# A nanobody on the surface of SpoVG

The surface this nanobody covers has a helix as its main feature, near the end of the target chain. Beside the helix lie the chain's short tail, a loop and the edges of nearby strands, offering a mix of hydrophobic side chains, charges and backbone groups. The target is septation protein SpoVG from the Bacteroidota/Chlorobiota group, possibly just one domain of it. All the structures and binding effects here are predicted by computation, and none has been measured.

The target sequence is: MRVLNMKKFSGSNHLRAFFDVETTEEITIKGFKIADGKNGLFIAPPSDQDKNDKKKYWDKVKMPRELKEKLTTMALAEYEKLSG

The starting nanobody is: QVQLVESGGGSVQAGGSLRLSCAASGRTGSLLTMAWFRQAPGKERENVAVIRIYSGSTYYAESVKGRFTISRDNAKNTVYLQMNSLKPEDTAVYYCAATRDTYRTPRSPEAYDYWGQGTQVTVSS

Predicted complex (target, then binder):
């Protein structure tokens, strides 16, 4: 599993970056995000906006907790290296 | 908001060792980089060592390379500075610093959002 195409986003206090994920099976999943929430930095999968509530989103990708934790560490290690 | 508290300072003879600790509390989950700085009387504050939280990459000032080691305990949000082979020139107030921002080489004081109150280190001949 690899983090690809990390790009810093400077247009928001909450959204910090976008990145893509290549799985071991060589599937590339585009549109992961790094965000700064109440409890600090976290990753968010690509999502769709709810048809009835514009503030609600549905994840397009689900991951086991252990895999999400590993991906979070990998993504933040790439993010911290980005130039300002 | 983040609070940083240094400990471990004191007086030691030249050639001796000290270990400084910096405990971070509060909203530490957004921190990316932590560092040690020092300021001797009449001098500007200078970077001593840097550690990146997620990659673990480190940087040291030339004057301390081979003598000082920065490290971090992930579980306790604590950063350490092991200072060996201390010299009178190492006498200073040592400050812990942290930032939420990305930087290629965060050696400047302006790169850091949060600062501790400092701990005195005195090295006598």
């Amino acid at each position: 599993m690899r983090v690809l195409n990390m790009k810093k986003f400077s247009g928001s206090n909450h959204l910090r970056a976008f990145f893509d994920v290549e799985t071991t099976e060589e599937i590339t999943i585009k549109g992961f995000k790094i965000a700064d929430g109440k409890n600090g930095l976290f990753i968010a999968p690509p999502s769709d906006q709810d048809k009835n509530d514009k503030k609600k989103y549905w994840d397009k990708v689900k991951m086991p907790r252990e895999l999400k934790e590993k991906l979070t560490t990998m993504a933040l290690a790439e993010y911290e290296k980005l130039s300002g | 908001q983040v609070q940083l508290v240094e400990s471990g300072g004191g007086s030691v003879q030249a050639g001796g060792s000290l270990r400084l600790s910096c405990a971070a509390s509060g909203r530490t989950g957004s921190l990316l980089t932590m560092a040690w700085f020092r300021q001797a009387p009449g001098k500007e504050r200078e970077n001593v060592a840097v550690i990146r939280i997620y990659s673990g990459s480190t940087y040291y000032a030339e004057s301390v390379k081979g003598r000082f080691t920065i490290s971090r305990d992930n579980a306790k949000n604590t950063v350490y500075l092991q200072m060996n082979s201390l010299k009178p020139e190492d006498t200073a107030v040592y400050y812990c610093a942290a930032t939420r921002d990305t930087y290629r080489t965060p050696r400047s004081p302006e790169a850091y959002d949060y600062w501790g109150q400092g701990t005195q280190v005195t090295v006598s001949s």

Residues are numbered sequentially along each chain, without any antibody numbering scheme. At the start, the binder's CDR1 loop meets target Asp36, Gly37 and Leu41 and reaches the helix at Tyr79 and Glu80. CDR2 lies along that helix, while CDR3 approaches target Lys8, Arg16, Asp36 and the stretch from Tyr79 to Leu82. Each step mutates the nanobody and compares the result with the baseline, the best design so far.

## The three loops around Glu80

We begin with R27K in CDR1 and R52Y and S55Y in CDR2, and predicted affinity falls sharply. In the baseline, binder Arg27 forms a salt bridge with target Asp36 and a hydrogen bond to the Gly37 backbone, while binder Arg52 and Ser55 both hydrogen-bond to target Glu80. The variant cannot be placed reliably, so its contacts are unknown. Tyrosines may crowd Glu80, but this step cannot separate the mutations.

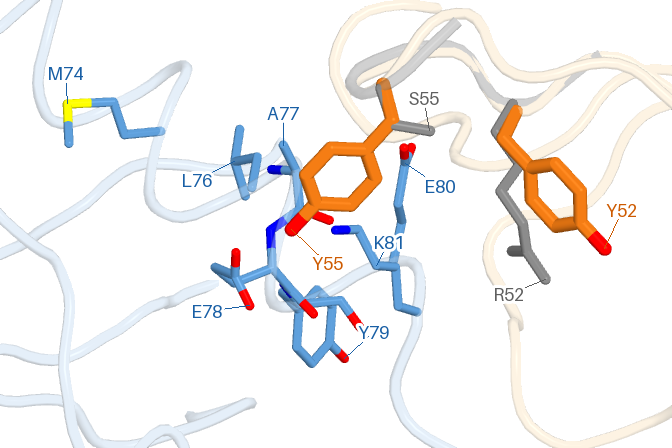
R52Y and S55Y near target Ala77, Glu80 and Lys81, laid onto the baseline pose, with old side chains gray, new ones orange and target residues blue. Each close-up shows one of several predicted models, with close polar atoms joined by dashes; the text goes by what most predictions agree on, which may be fewer bonds.

The next step combines G29A, L32N and R52Q, and is computed to be highly unfavorable. In CDR1, Gly29 normally makes a backbone-to-backbone hydrogen bond with target Leu41, and Leu32 rests against target Leu41, Tyr79 and Glu80. The mutations add a methyl group, make a hydrophobic contact polar and remove a positive charge beside Glu80. Any of these could explain why no dependable pose emerges.

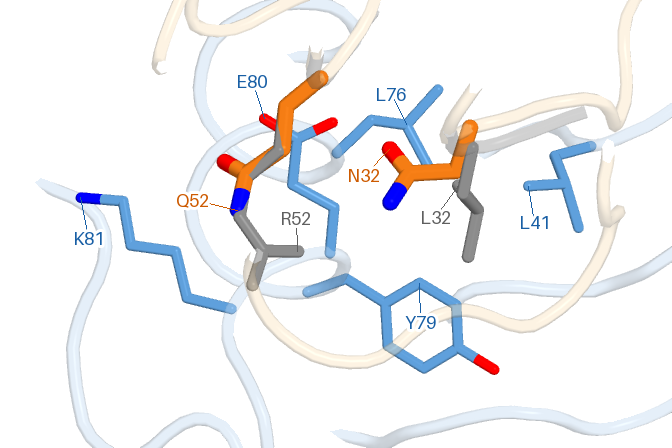
L32N and R52Q, overlaid on the baseline pose, with target Leu41, Tyr79, Glu80 and Lys81.

Y103T, in CDR3, is predicted to improve binding greatly. The tyrosine only grazes target Glu80 and Leu82, whereas the threonine's backbone hydrogen-bonds to the backbones of both. Elsewhere, binder Arg100 no longer sits near the like charge of target Arg16. A smaller side chain plausibly lets the loop settle where its main chain can pair with the target. Thr103 enters the baseline.

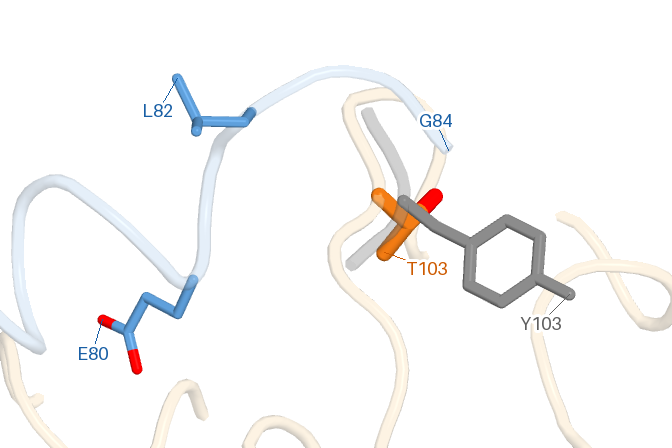
Y103T beside target Glu80, Leu82 and Gly84.

## CDR2 along the helix

Together, R27Y, R52K and Y54F are predicted to be severely damaging, and the complex has no well-defined arrangement. Tyrosine cannot reproduce the salt bridge from binder Arg27 to target Asp36. Lysine shortens the side chain at 52, which now lies against target Lys81 as well as Glu80. Phenylalanine removes the hydroxyl of binder Tyr54, which rests on target Leu76 and Ala77. We cannot apportion the loss from this combination.

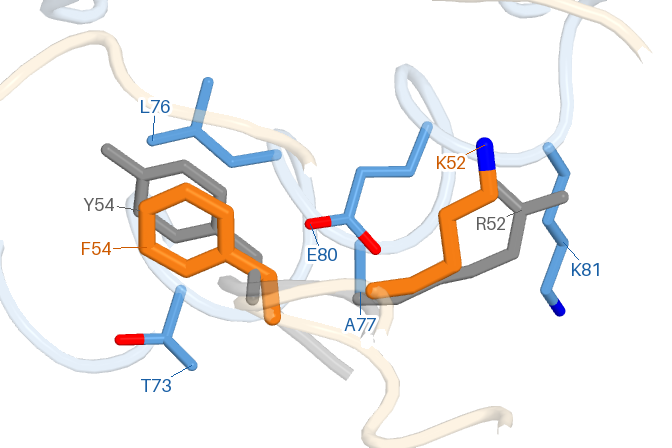
Y54F and R52K with target Thr73, Leu76, Ala77, Glu80 and Lys81.

With Y54R, S55M and T102H, predicted affinity again drops steeply. Methionine lacks the hydroxyl that binder Ser55 offers target Glu80, and arginine replaces the ring on the helix. In CDR3, histidine replaces a threonine that hydrogen-bonds to target Lys8 and the backbones of Leu82 and Ser83, while nestling against Tyr79, Glu80 and Leu82. The variant's placement is too uncertain to show which contacts survive.

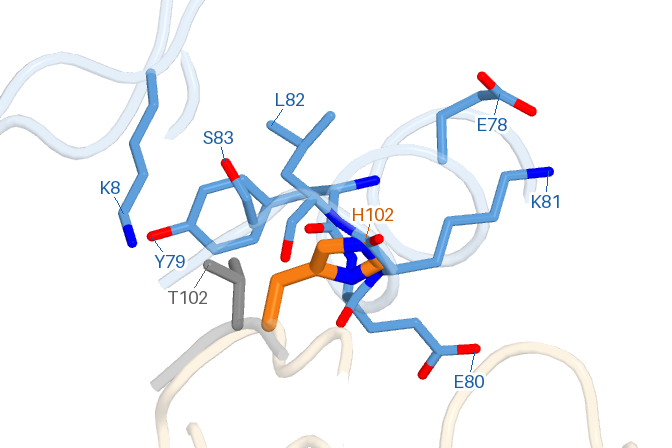
T102H, superimposed on the baseline pose, among target Lys8, Tyr79, Glu80, Leu82 and Ser83.

I53P alone is predicted to impair binding severely. Binder Ile53 hydrogen-bonds to target Glu80 through its backbone, as do its neighbors Tyr54 and Ser55. Proline has no amide hydrogen to donate and also restricts the shape of the loop. Either effect could undo this grip on the glutamate, though there is no trustworthy pose to inspect.

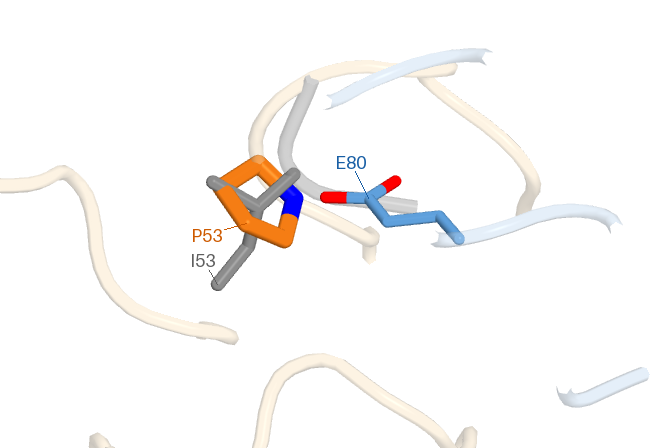
I53P next to target Glu80.

Now Y54R comes by itself, and it is computed to be strongly unfavorable, leaving the binder without a settled position. The tyrosine ring covers target Leu76 and Ala77, a hydrophobic patch on the helix. A flexible, charged arginine is probably a poor substitute there. This mutation is enough for a large predicted loss without S55M or T102H, whose own effects remain unknown.

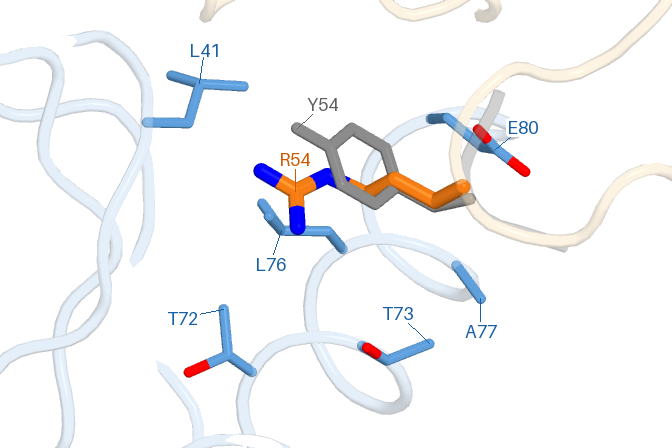
Y54R, laid onto the baseline pose, facing target Thr73, Leu76, Ala77 and Glu80.

## CDR1 and CDR2, from Leu41 to Lys81

For G29Y, predicted affinity falls a long way. Binder Gly29 brings its backbone close enough to hydrogen-bond with that of target Leu41. Glycine takes little room and adopts backbone angles that other residues find difficult, so tyrosine may fail on either count. The model gives no reliable view of the variant's contacts.

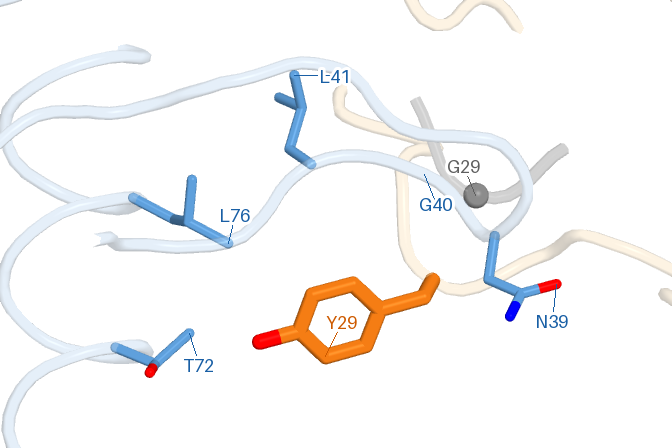
G29Y near target Asn39, Gly40, Leu41 and Leu76.

R52K, this time alone, is predicted to be very damaging, and no convincing complex forms in the model. Binder Arg52 hydrogen-bonds to the backbone of target Glu80 and lies against Glu80 and Lys81. Lysine keeps the positive charge, so charge alone appears insufficient. Arginine's reach and its flat guanidinium group, rich in hydrogen-bond donors, probably matter.

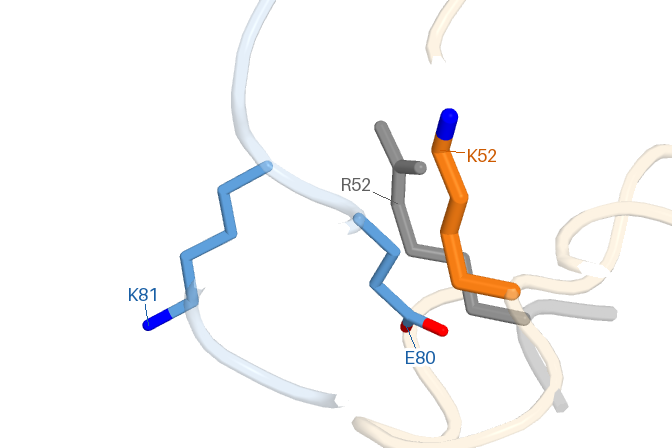
R52K beside target Glu80 and Lys81.

L32F is computed to be markedly unfavorable too. Binder Leu32 fits against target Leu41, Tyr79 and Glu80, where a strand meets the helix. Phenylalanine is also hydrophobic, but larger and more rigid. With no secure pose for the variant, we can only infer that this site selects for shape as well as hydrophobicity.

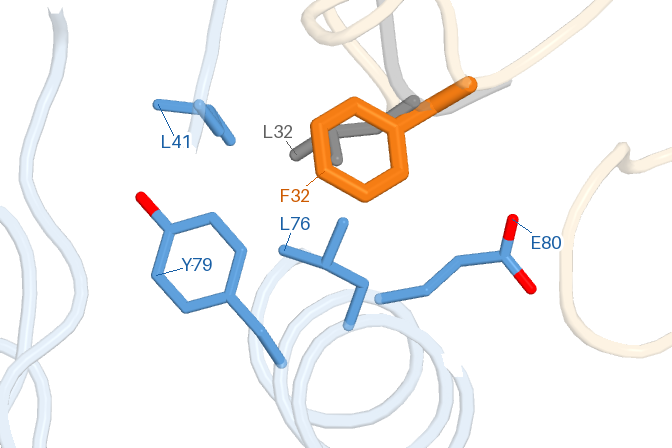
L32F among target Leu41, Leu76, Tyr79 and Glu80.

Combining G29N, R52H and Y54P is predicted to impair binding heavily, and the binder's position becomes uncertain. Asparagine adds a side chain where CDR1 meets target Leu41, and histidine lacks arginine's reach toward the Glu80 backbone. Proline removes both the ring over target Leu76 and Ala77 and the backbone donor facing Glu80. Each is a plausible cause, and they may act together.

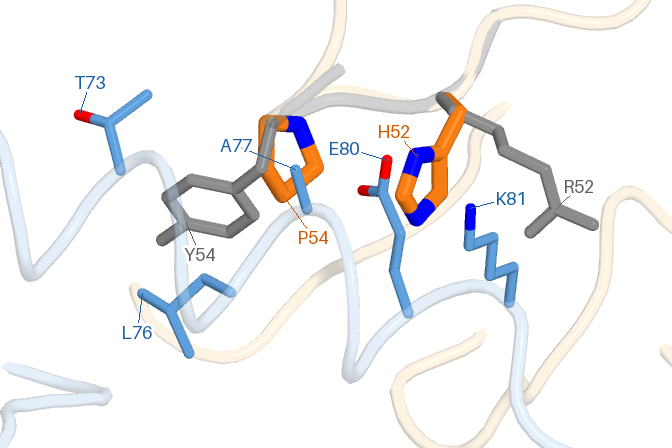
Y54P and R52H, overlaid on the baseline pose, with target Leu76, Ala77, Glu80 and Lys81.

## From Arg16 to the helix and tail

R100Q, in CDR3, is predicted to be advantageous. Binder Arg100 began with a salt bridge to target Asp36, but in the present baseline it has no persistent target contact. With glutamine, the backbone at this position hydrogen-bonds to target Arg16. A neutral residue may approach that positive charge more easily. Gln100 joins Thr103 in the baseline.

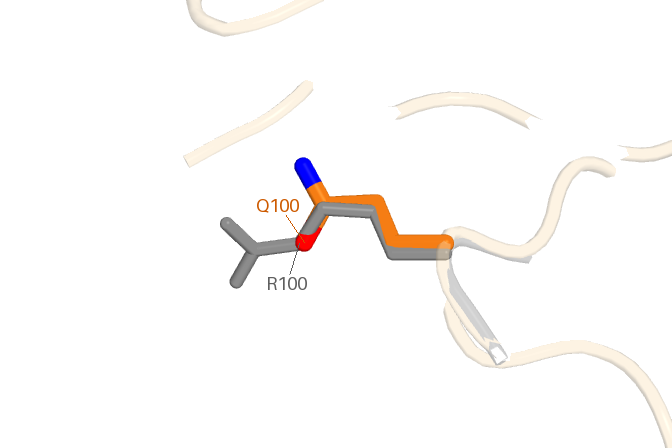
R100Q, with no target residue close enough to be drawn.

Back in CDR2, Y54L makes predicted affinity plunge. Leucine is hydrophobic, which ought to suit target Leu76 and Ala77, yet the variant finds no reliable pose. Taken with the arginine result, this suggests that the helix favors the broad, flat face of an aromatic ring, which a shorter branched chain cannot supply.

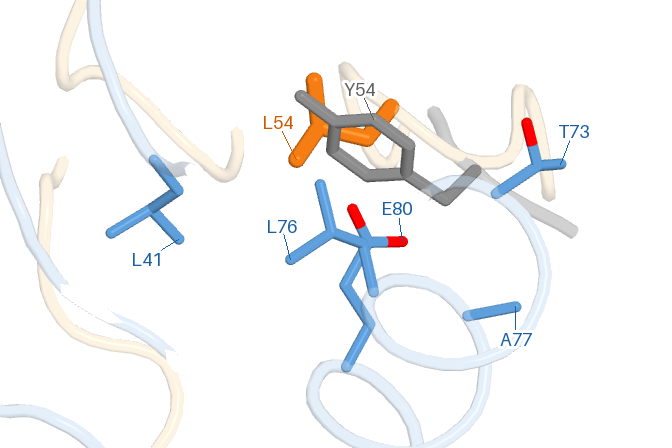
Y54L facing target Thr73, Leu76, Ala77 and Glu80.

T102G is computed to be deeply unfavorable. Binder Thr102 links target Lys8 with the end of the helix and the tail, hydrogen-bonding to Lys8 and the backbones of Leu82 and Ser83. Glycine removes both the hydroxyl and the bulk that rests on target Tyr79, Glu80 and Leu82, and may loosen the loop. These are likely causes, although the variant's contacts cannot be established.

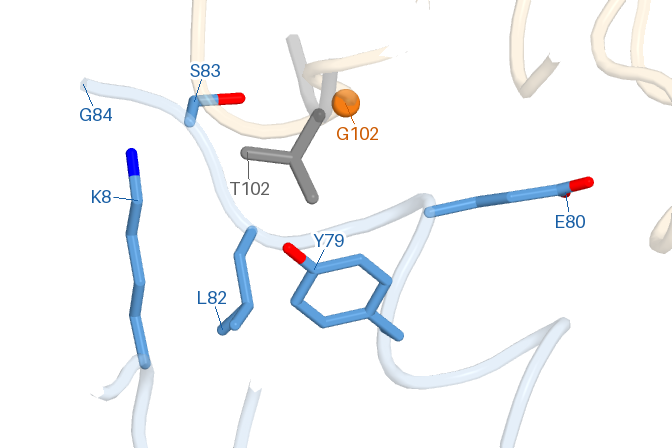
T102G with target Lys8, Tyr79, Glu80, Leu82 and Ser83.

On its own, G29N is predicted to do major damage to binding, again without a credible pose. Asparagine is much smaller than tyrosine and can often adopt glycine-like backbone angles. Since both replacements fare badly, the hydrogen bond to target Leu41 may leave too little room for a side chain.

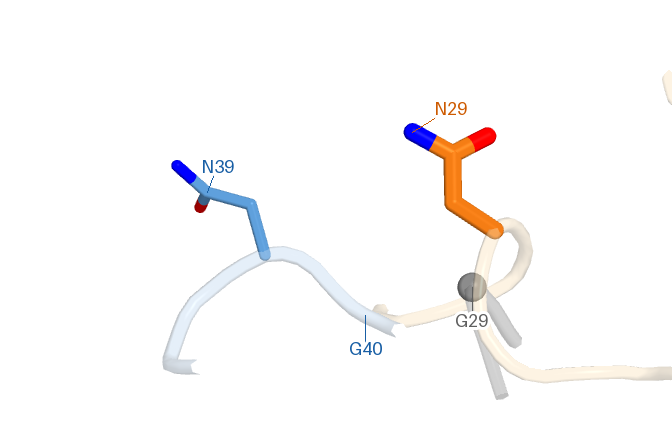
G29N beside target Asn39 and Gly40.

With R27K, Y54W and R104S together, predicted affinity rises. Binder Lys27 keeps arginine's salt bridge to target Asp36 and its hydrogen bond to the Gly37 backbone. Trp54 preserves the contacts with target Leu76, Ala77 and Glu80, and extends along the helix to Thr72 and Thr73. In CDR3, Ser104 still touches target Ser83 but gives up arginine's contact with Leu82, and binder Thr102 loses its hydrogen bond to the Ser83 backbone.

The wider aromatic footprint is an appealing explanation, but no variant isolates it, so the gain belongs to the combination. Lysine's fit here also suggests that the loss in our opening step came from the CDR2 mutations. All three mutations enter the baseline.

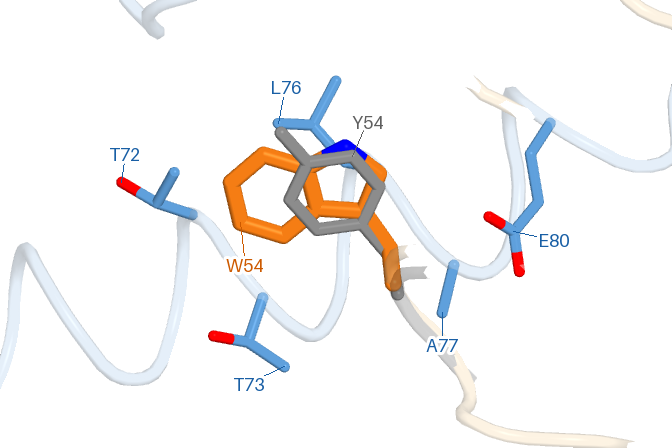
Y54W along target Thr72, Thr73, Leu76, Ala77 and Glu80.

T103L is predicted to impair binding, so threonine stays. Leucine retains the backbone hydrogen bonds to target Glu80 and Leu82, and binder Asp101 even gains a salt bridge with target Lys8. The contacts therefore do not explain the loss. Threonine outranks both tyrosine and leucine here, perhaps because a small polar side chain suits the loop.

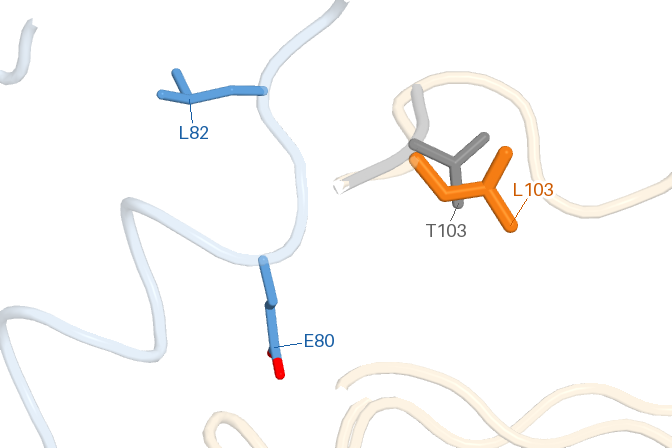
T103L beside target Glu80 and Leu82.

## What this surface asks of a binder

The best design carries R27K, Y54W, R100Q, Y103T and R104S. Its interface is modelled with confidence, and its predicted binding is far better than that of the starting nanobody.

Its sequence is: QVQLVESGGGSVQAGGSLRLSCAASGKTGSLLTMAWFRQAPGKERENVAVIRIWSGSTYYAESVKGRFTISRDNAKNTVYLQMNSLKPEDTAVYYCAATQDTTSTPRSPEAYDYWGQGTQVTVSS

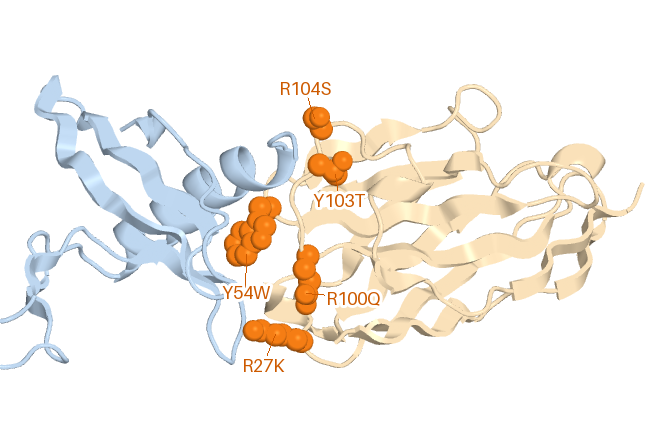
The whole final complex, with the target pale blue, the binder pale orange and the side chains that differ from the start as orange spheres.

The predictions favor a binder organized around target Glu80. CDR2 holds it through the backbone at positions 53 to 55, the hydroxyl of Ser55 and the side chain of Arg52. Position 54 does best with a large aromatic, tyrosine or tryptophan, lying on target Leu76 and Ala77.

In CDR1, they favor glycine at 29 beside target Leu41 and leucine at 32 between strand and helix. Either arginine or lysine at 27 pairs with target Asp36, which also hydrogen-bonds to binder Ser30. In CDR3, they favor neutral glutamine at 100 near target Arg16, threonine at 102 between Lys8 and the tail, and threonine at 103 for backbone pairing with Glu80 and Leu82. Serine at 104 is supported only in combination.

The predictions argue against proline at 53, arginine or leucine at 54, adding a side chain at 29 and removing the one at 102. Even the seemingly conservative R52K and L32F carry large computed penalties, so the modelled surface appears to need the right side-chain shape along with the right charge or hydrophobicity.